The target is the phage tail assembly chaperone protein (E, or 41 or 14) from Negativicutes, possibly a single domain of it.

Target sequence: MAEEKQLEKIETVEAEVIDDEKVLKLKKPLSNGKSELVFDFEKINGYTLIRCEKASKKEDPSIAVQSLSQIYQAHVAAAAANVRYDDILSLNASDFTAACLKAQAFLLNTGR

Starting minibinder sequence: MIEQLRKLLKAVHRMRAVVLDLIDDAKRRRRHAGGEERREIDREIAFDRKMLRQVDAAIAYNESLLAAEEAAQ

Modelled complex:
């Protein structure tokens, strides 16, 4: 009984540690009621990246280095969190910055 | 956050070095080019310089974020 509860507690803590890098707790909930974003970059494939590139270049044709553009990063972040691009844009400044940084880390492969 | 920003800055600085090498390589090829080939190289250099400006802007931005995080410690 006590060992089983301790093991469950350890597994919960390990899961929370792993998920903390993929989770952004929002200071203000989205209009859909979500109070956190969960980023799953493993599901991002080439089709998603090209779609995001097309959308970002349409919005800002001057982009030369996509991975450093906050617009591109916001599109990728939205795809990874399964929310709308407008949802990412509606975040307060600090949460928007944090979401873009997570996408930038993925795009620059700094989390290998 | 601070360690992530430092890793990102290292990556962006590596990108900067690559862009500078692209510009240098294009300038070397330009010396032996004329006509349409030279105009194509000039367009390449202009694009590479735009990349350099955006890389430098990203470095400045990420450095400002890092400084803010360090000040909040």
């Amino acid at each position: 009984m006590a060992e089983e509860k301790q093991l469950e507690k350890i597994e919960t803590v390990e899961a929370e540690v792993i998920d903390d890098e993929k989770v952004l707790k929002l200071k203000k909930p989205l209009s859909n009621g979500k109070s956190e974003l969960v980023f799953d970059f493993e599901k991002i494939n080439g089709y998603t990246l090209i779609r995001c590139e097309k959308a970002s270049k349409k919005e800002d044709p001057s982009i030369a280095v996509q991975s450093l553009s906050q617009i591109y990063q916001a599109h990728v972040a939205a795809a990874a969190a399964n929310v709308r691009y407008d949802d990412i844009l509606s975040l307060n400044a600090s949460d928007f910055t944090a979401a873009c940084l997570k996408a930038q880390a993925f795009l620059l492969n700094t989390g290998r | 956050m601070i360690e992530q920003l430092r890793k990102l800055l290292k990556a962006v600085h590596r990108m900067r070095a690559v862009v500078l090498d692209l510009i240098d390589d294009a300038k070397r090829r330009r010396r032996h080019a004329g006509g349409e080939e030279r105009r194509e190289i000039d367009r390449e250099i202009a694009f590479d310089r735009k990349m350099l400006r955006q890389v430098d802007a990203a470095i400045a931005y990420n450095e400002s974020l890092l400084a803010a995080e360090e000040a909040a410690q």

Every structure and every effect on binding described here is predicted computationally, and none is measured.

## Variant 1: Q54E

With Q54E, the binder is predicted to hold the target more firmly. In the binder's second helix, Q54 lies against target A64 and hydrogen-bonds to the loop backbone at S62, A64 and V65. Glutamate keeps all but the S62 bond, while binder M51 loses contact with A64. A carboxylate accepts hydrogen bonds strongly from backbone amides, which may explain the gain. The edit is carried forward.

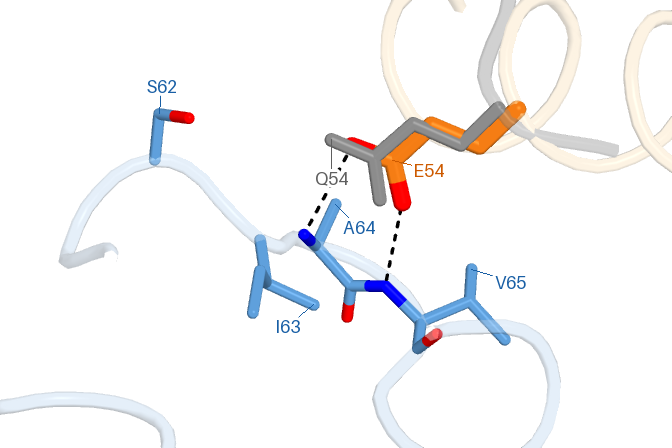
Q54E beside target S62, I63, A64 and V65, with the old side chain gray, the new one orange and target residues blue. These views use one predicted model apiece and draw its polar contacts as dashes; the description keeps to bonds found in a majority of the models.

## Variant 2: A11Y and L65E

The pair A11Y and L65E is predicted to loosen the binder's hold greatly. A11, in the first helix, meets target L108, and L65, in the second, rests against target T97 and L101. The variant cannot be placed reliably. Either bulk at 11 or charge against a largely nonpolar patch could be responsible, and both edits are dropped.

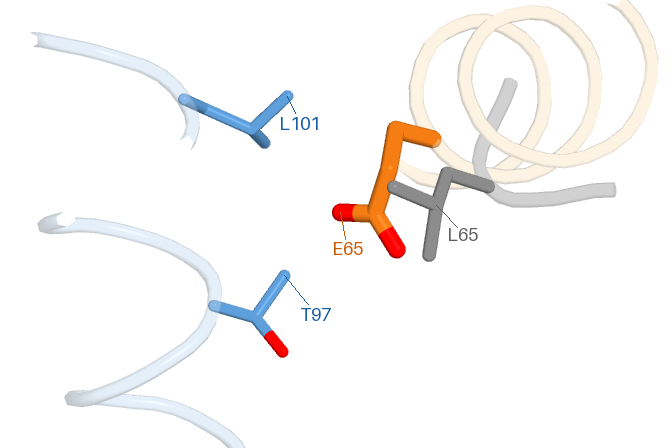
L65E with target T97 and L101.

## Variant 3: M15F and A58L

The model suggests that M15F with A58L leaves affinity far lower than before. The original residues, one on each binder helix, both contact target L68. Crowding around that leucine is plausible, but no dependable arrangement emerges and the two effects cannot be separated. Neither edit is kept.

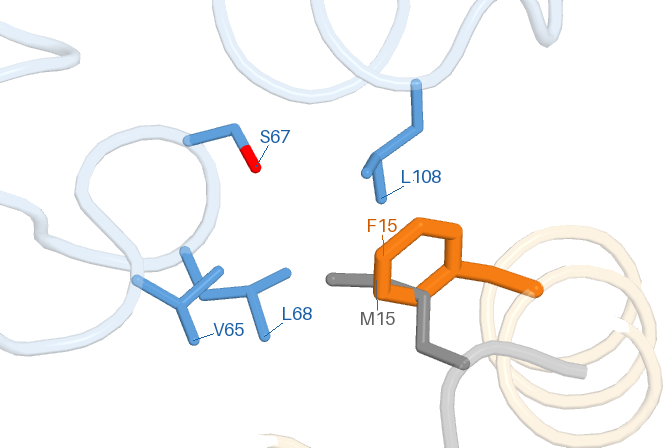
M15F with target V65, S67, L68 and L108.

## Variant 4: L8A and A58Y

Were the binder to take on L8A and A58Y, the expected result would be a loss of binding. Alanine shortens a first-helix side chain that covers target Q104 and A105, while tyrosine puts a large ring where A58 meets target L68. The binding geometry becomes uncertain, either edit could contribute, and the pair is discarded.

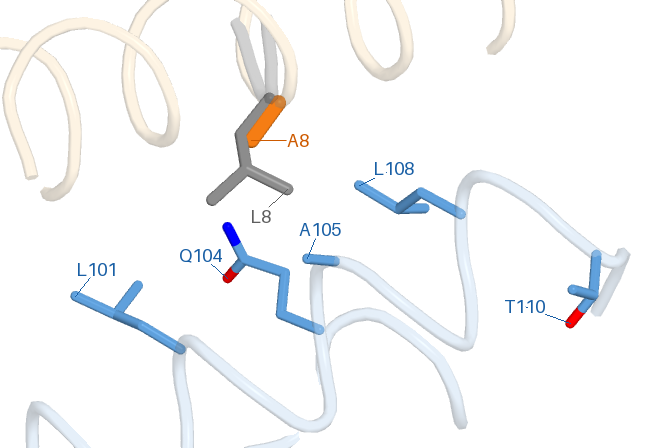
L8A with target L101, Q104, A105, L108 and T110.

## Variant 5: A58V

Predicted affinity after A58V is sharply reduced, and the edit is rejected. Even this modest enlargement, made alone, leaves the binder without a reliable placement. The result suggests that there is little room between the second helix and target L68, consistent with the losses in the variants carrying leucine or tyrosine here.

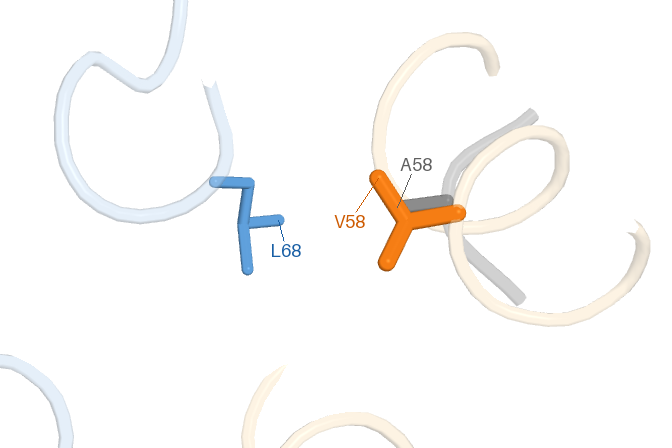
A58V with target L68.

## Variant 6: K50N

With K50N, the modelled binder holds the target far less firmly. In the best design so far, K50 reaches from the second helix to lie along target A64 and hydrogen-bond to the S62 backbone. Asparagine is shorter, uncharged and less suited to a helix, any of which might matter. No credible complex is obtained, and lysine stays.

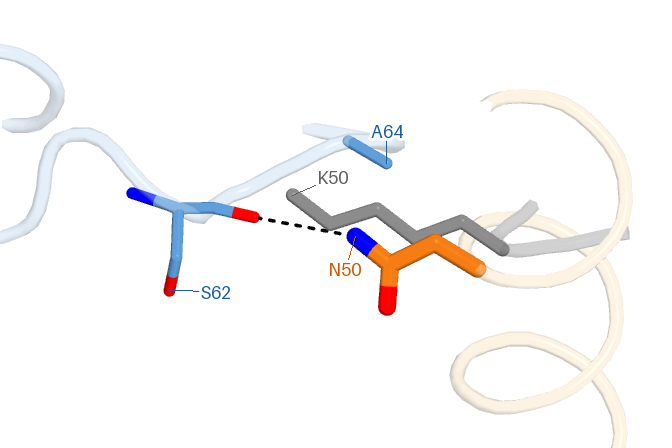
K50N with target S62 and A64.

## Variant 7: K50R

Changing to K50R leaves the predicted hold neither tighter nor looser. Arginine only grazes target S62 and A64, so lysine's hydrogen bond appears dispensable. Set beside asparagine, this suggests that length, positive charge or helix preference matters more than one exact contact. The edit is not adopted.

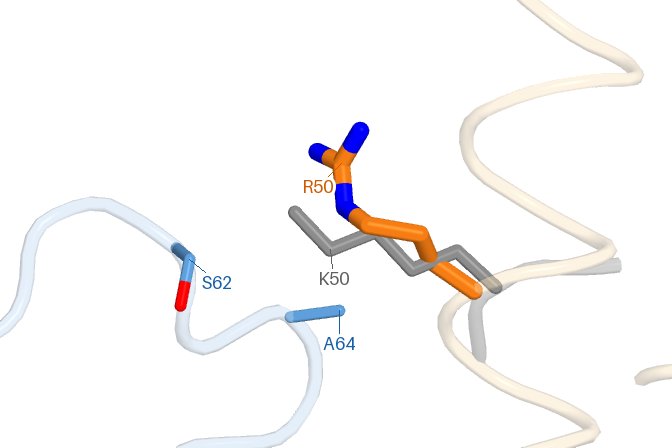
K50R with target S62 and A64.

## Variant 8: Q4L

The model suggests that Q4L leaves affinity much higher than before. Near the start of the first helix, Q4 only brushes target A105, T110 and G111, whereas leucine lies against target D19. Further along, binder L8 gains target V17, M15 gains L108, and L22 gains K9. A nonpolar side chain may help the target's N-terminal region settle along this helix. Q4L joins Q54E in the best design so far.

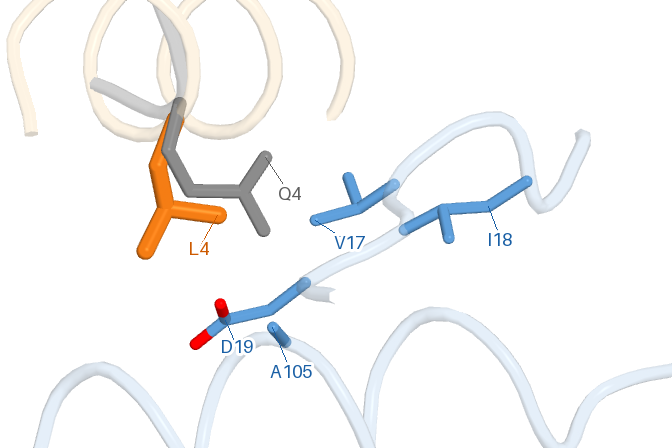
Q4L with target V17, I18, D19 and A105, the old binder laid onto the new pose.

## Variant 9: M51F

Were the binder to take on M51F, a large loss of binding would be expected. From the second helix, M51 touches target Q6, I10 and V65, but phenylalanine retains only V65. The binder shifts, and its L4, L8 and M15 lose target D19, V17 and I10, respectively. A rigid ring probably cannot fit where flexible methionine does, and M51 is retained.

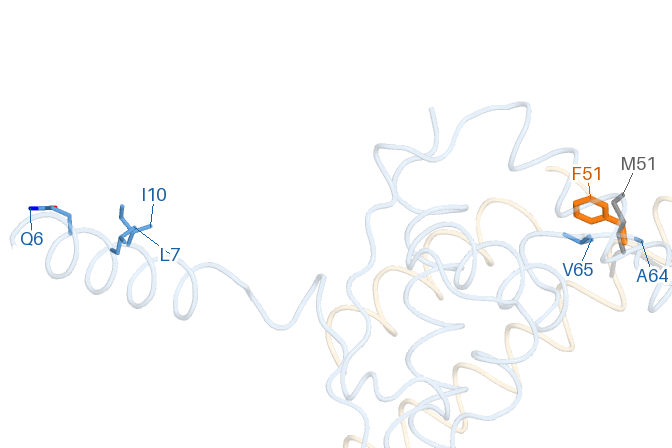
M51F with target Q6, L7, I10, A64 and V65.

## Variant 10: V19Y

Computed affinity after V19Y is reduced. V19, in the first helix, sits against target I10, whereas tyrosine contacts target V65 instead. Binder M51 gains target A64, but L4, M15 and L22 lose D19, I10 and K9, respectively. The larger side chain seems to dislodge the target's N-terminal region, and the edit is set aside.

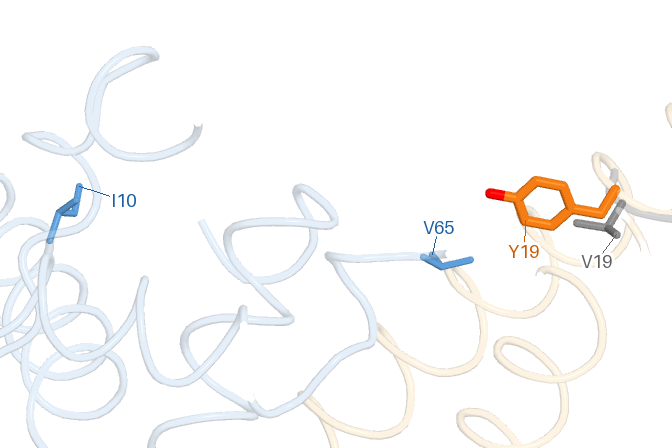
V19Y with target I10 and V65.

## Variant 11: A11P

With A11P, the binder is predicted to hold the target about as firmly. Alanine only skims target V13, V17 and L108, while proline rests against L108. Binder L4 trades target D19 for D20 and L101, and K7 gains I18, but L8 loses V17 and L65 loses L101. These exchanges may cancel, although proline usually strains a helix. Alanine remains.

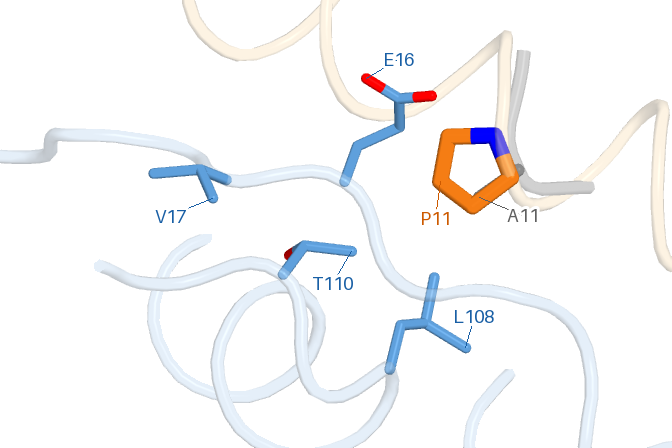
A11P with target E16, V17, L108 and T110.

## Variant 12: L4I and A58L

Together, L4I and A58L make the predicted hold much looser. They alter the side chains facing target D19 and L68, and the complex can no longer be modelled with confidence. Since enlarging A58 alone is already costly, this variant says little about isoleucine at 4. Neither edit is carried forward.

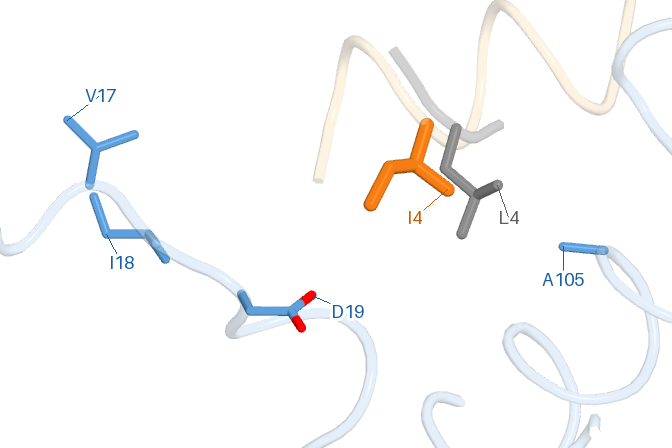
L4I with target V17, I18, D19 and A105.

## Variant 13: V12I and L65I

The model suggests that V12I with L65I leaves affinity higher than before. In the first helix, I12 keeps valine's contact with target L68 and also reaches L108. In the second, I65 meets target T97 and L101 as leucine does. Fuller nonpolar packing is a plausible cause, though neither edit is tested alone. Both enter the best design so far.

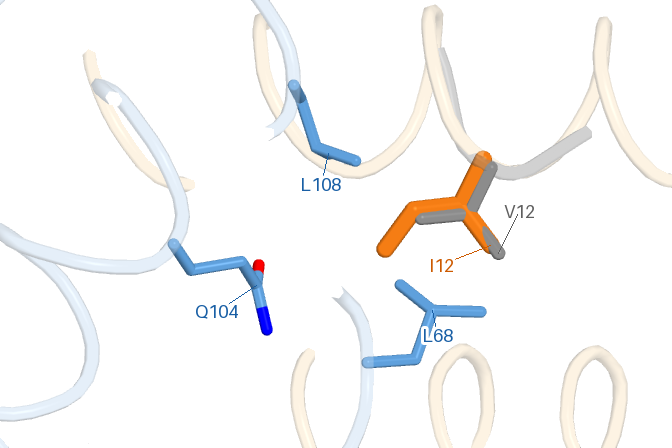
V12I with target L68, Q104 and L108.

## Variant 14: R14E and F47L

Were the binder to take on R14E and F47L, the predicted result would be weaker binding. Binder R14, in the first helix, hydrogen-bonds to the backbone of target E14, and its replacement makes no lasting contact. F47, in the second, spans target E3, Q6, L7 and A64, while leucine scarcely reaches A64. Binder M1, L4 and L8 also lose target A98, D19 and V17, respectively. Either edit could contribute, and both are dropped.

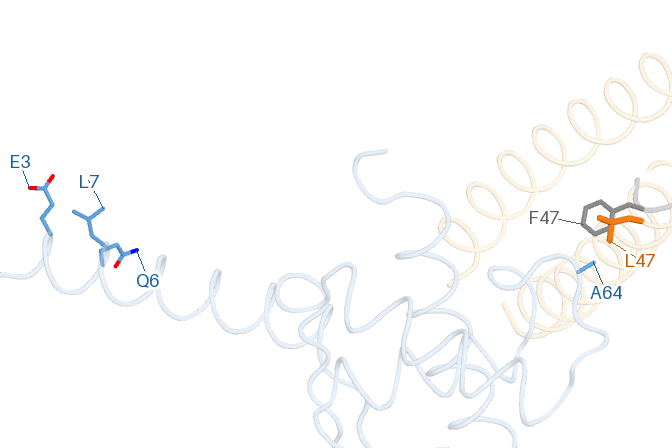
F47L, made together with R14E, beside target E3, Q6, L7 and A64.

## Variant 15: F47L

Predicted affinity after F47L alone is reduced. Leucine keeps target E3 and Q6 but loses L7 and A64, suggesting that the broad ring is needed to bridge the target's N-terminal helix and the A64 loop. This edit suffices for a loss, leaving the cost of R14E unresolved. Phenylalanine stays.

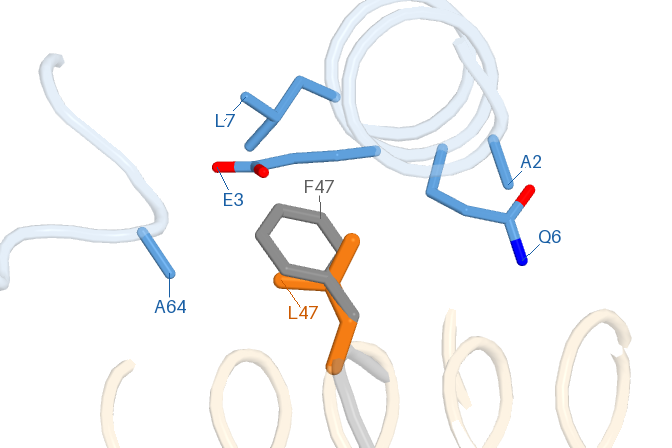
F47L with target A2, E3, Q6, L7 and A64.

## Variant 16: L8T and V18L

With L8T and V18L, both in the first helix, the binder is expected to hold the target less firmly. Threonine keeps target Q104 and hydrogen-bonds to T110, but gives up V17 and A105. L18 lacks valine's contact with target V13. The binder shifts: L4 trades target D19 for A105, M1 loses A98, R14 loses its backbone bond, and K7 approaches the like-charged target R112. Lost nonpolar contact may outweigh the new bond, but the edits are not separated and neither is kept.

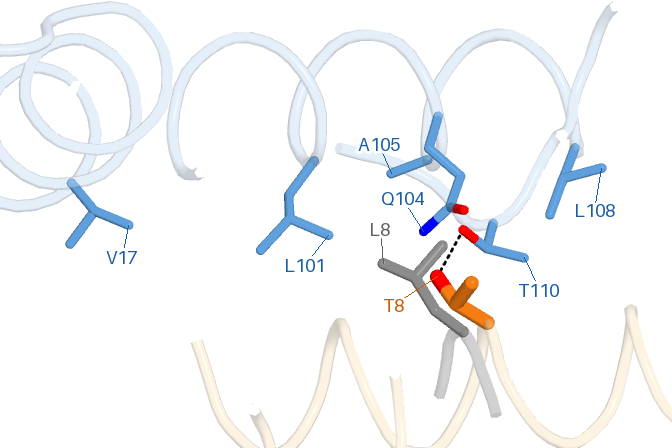
L8T with target V17, L101, Q104, A105, L108 and T110.

## The final design and the target's preferences

The best design overall carries Q4L, V12I, Q54E and L65I. It is predicted to bind far better than the starting design, through a confidently modelled interface.

Final sequence: MIELLRKLLKAIHRMRAVVLDLIDDAKRRRRHAGGEERREIDREIAFDRKMLREVDAAIAYNESILAAEEAAQ

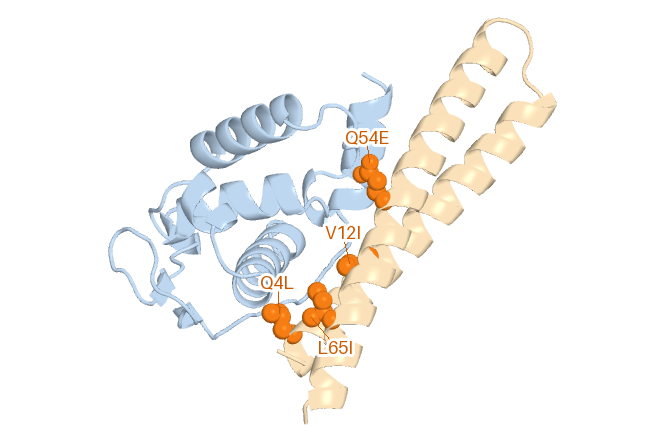
The final complex, with the target pale blue, the binder pale orange and the side chains that differ from the start as orange spheres.

The predictions favor an aliphatic face on the binder's first helix: leucine at 4 beside target D19, leucine at 8 against V17, Q104 and A105, and a compact valine at 19 against I10. Binder I12 and M15 cover target L68 and L108, and I65 covers T97 and L101, although the two isoleucines are supported only as a pair.

On the second helix, they favor an aromatic ring at 47, flexible methionine at 51 and alanine at 58. The target's S62 to V65 loop is best served by lysine or arginine at binder position 50 and by glutamate at 54, which bonds to its backbone.

The clearest changes to avoid, each predicted to weaken binding on its own, are enlarging A58, placing a ring at 19 or 51, and shortening K50 or F47.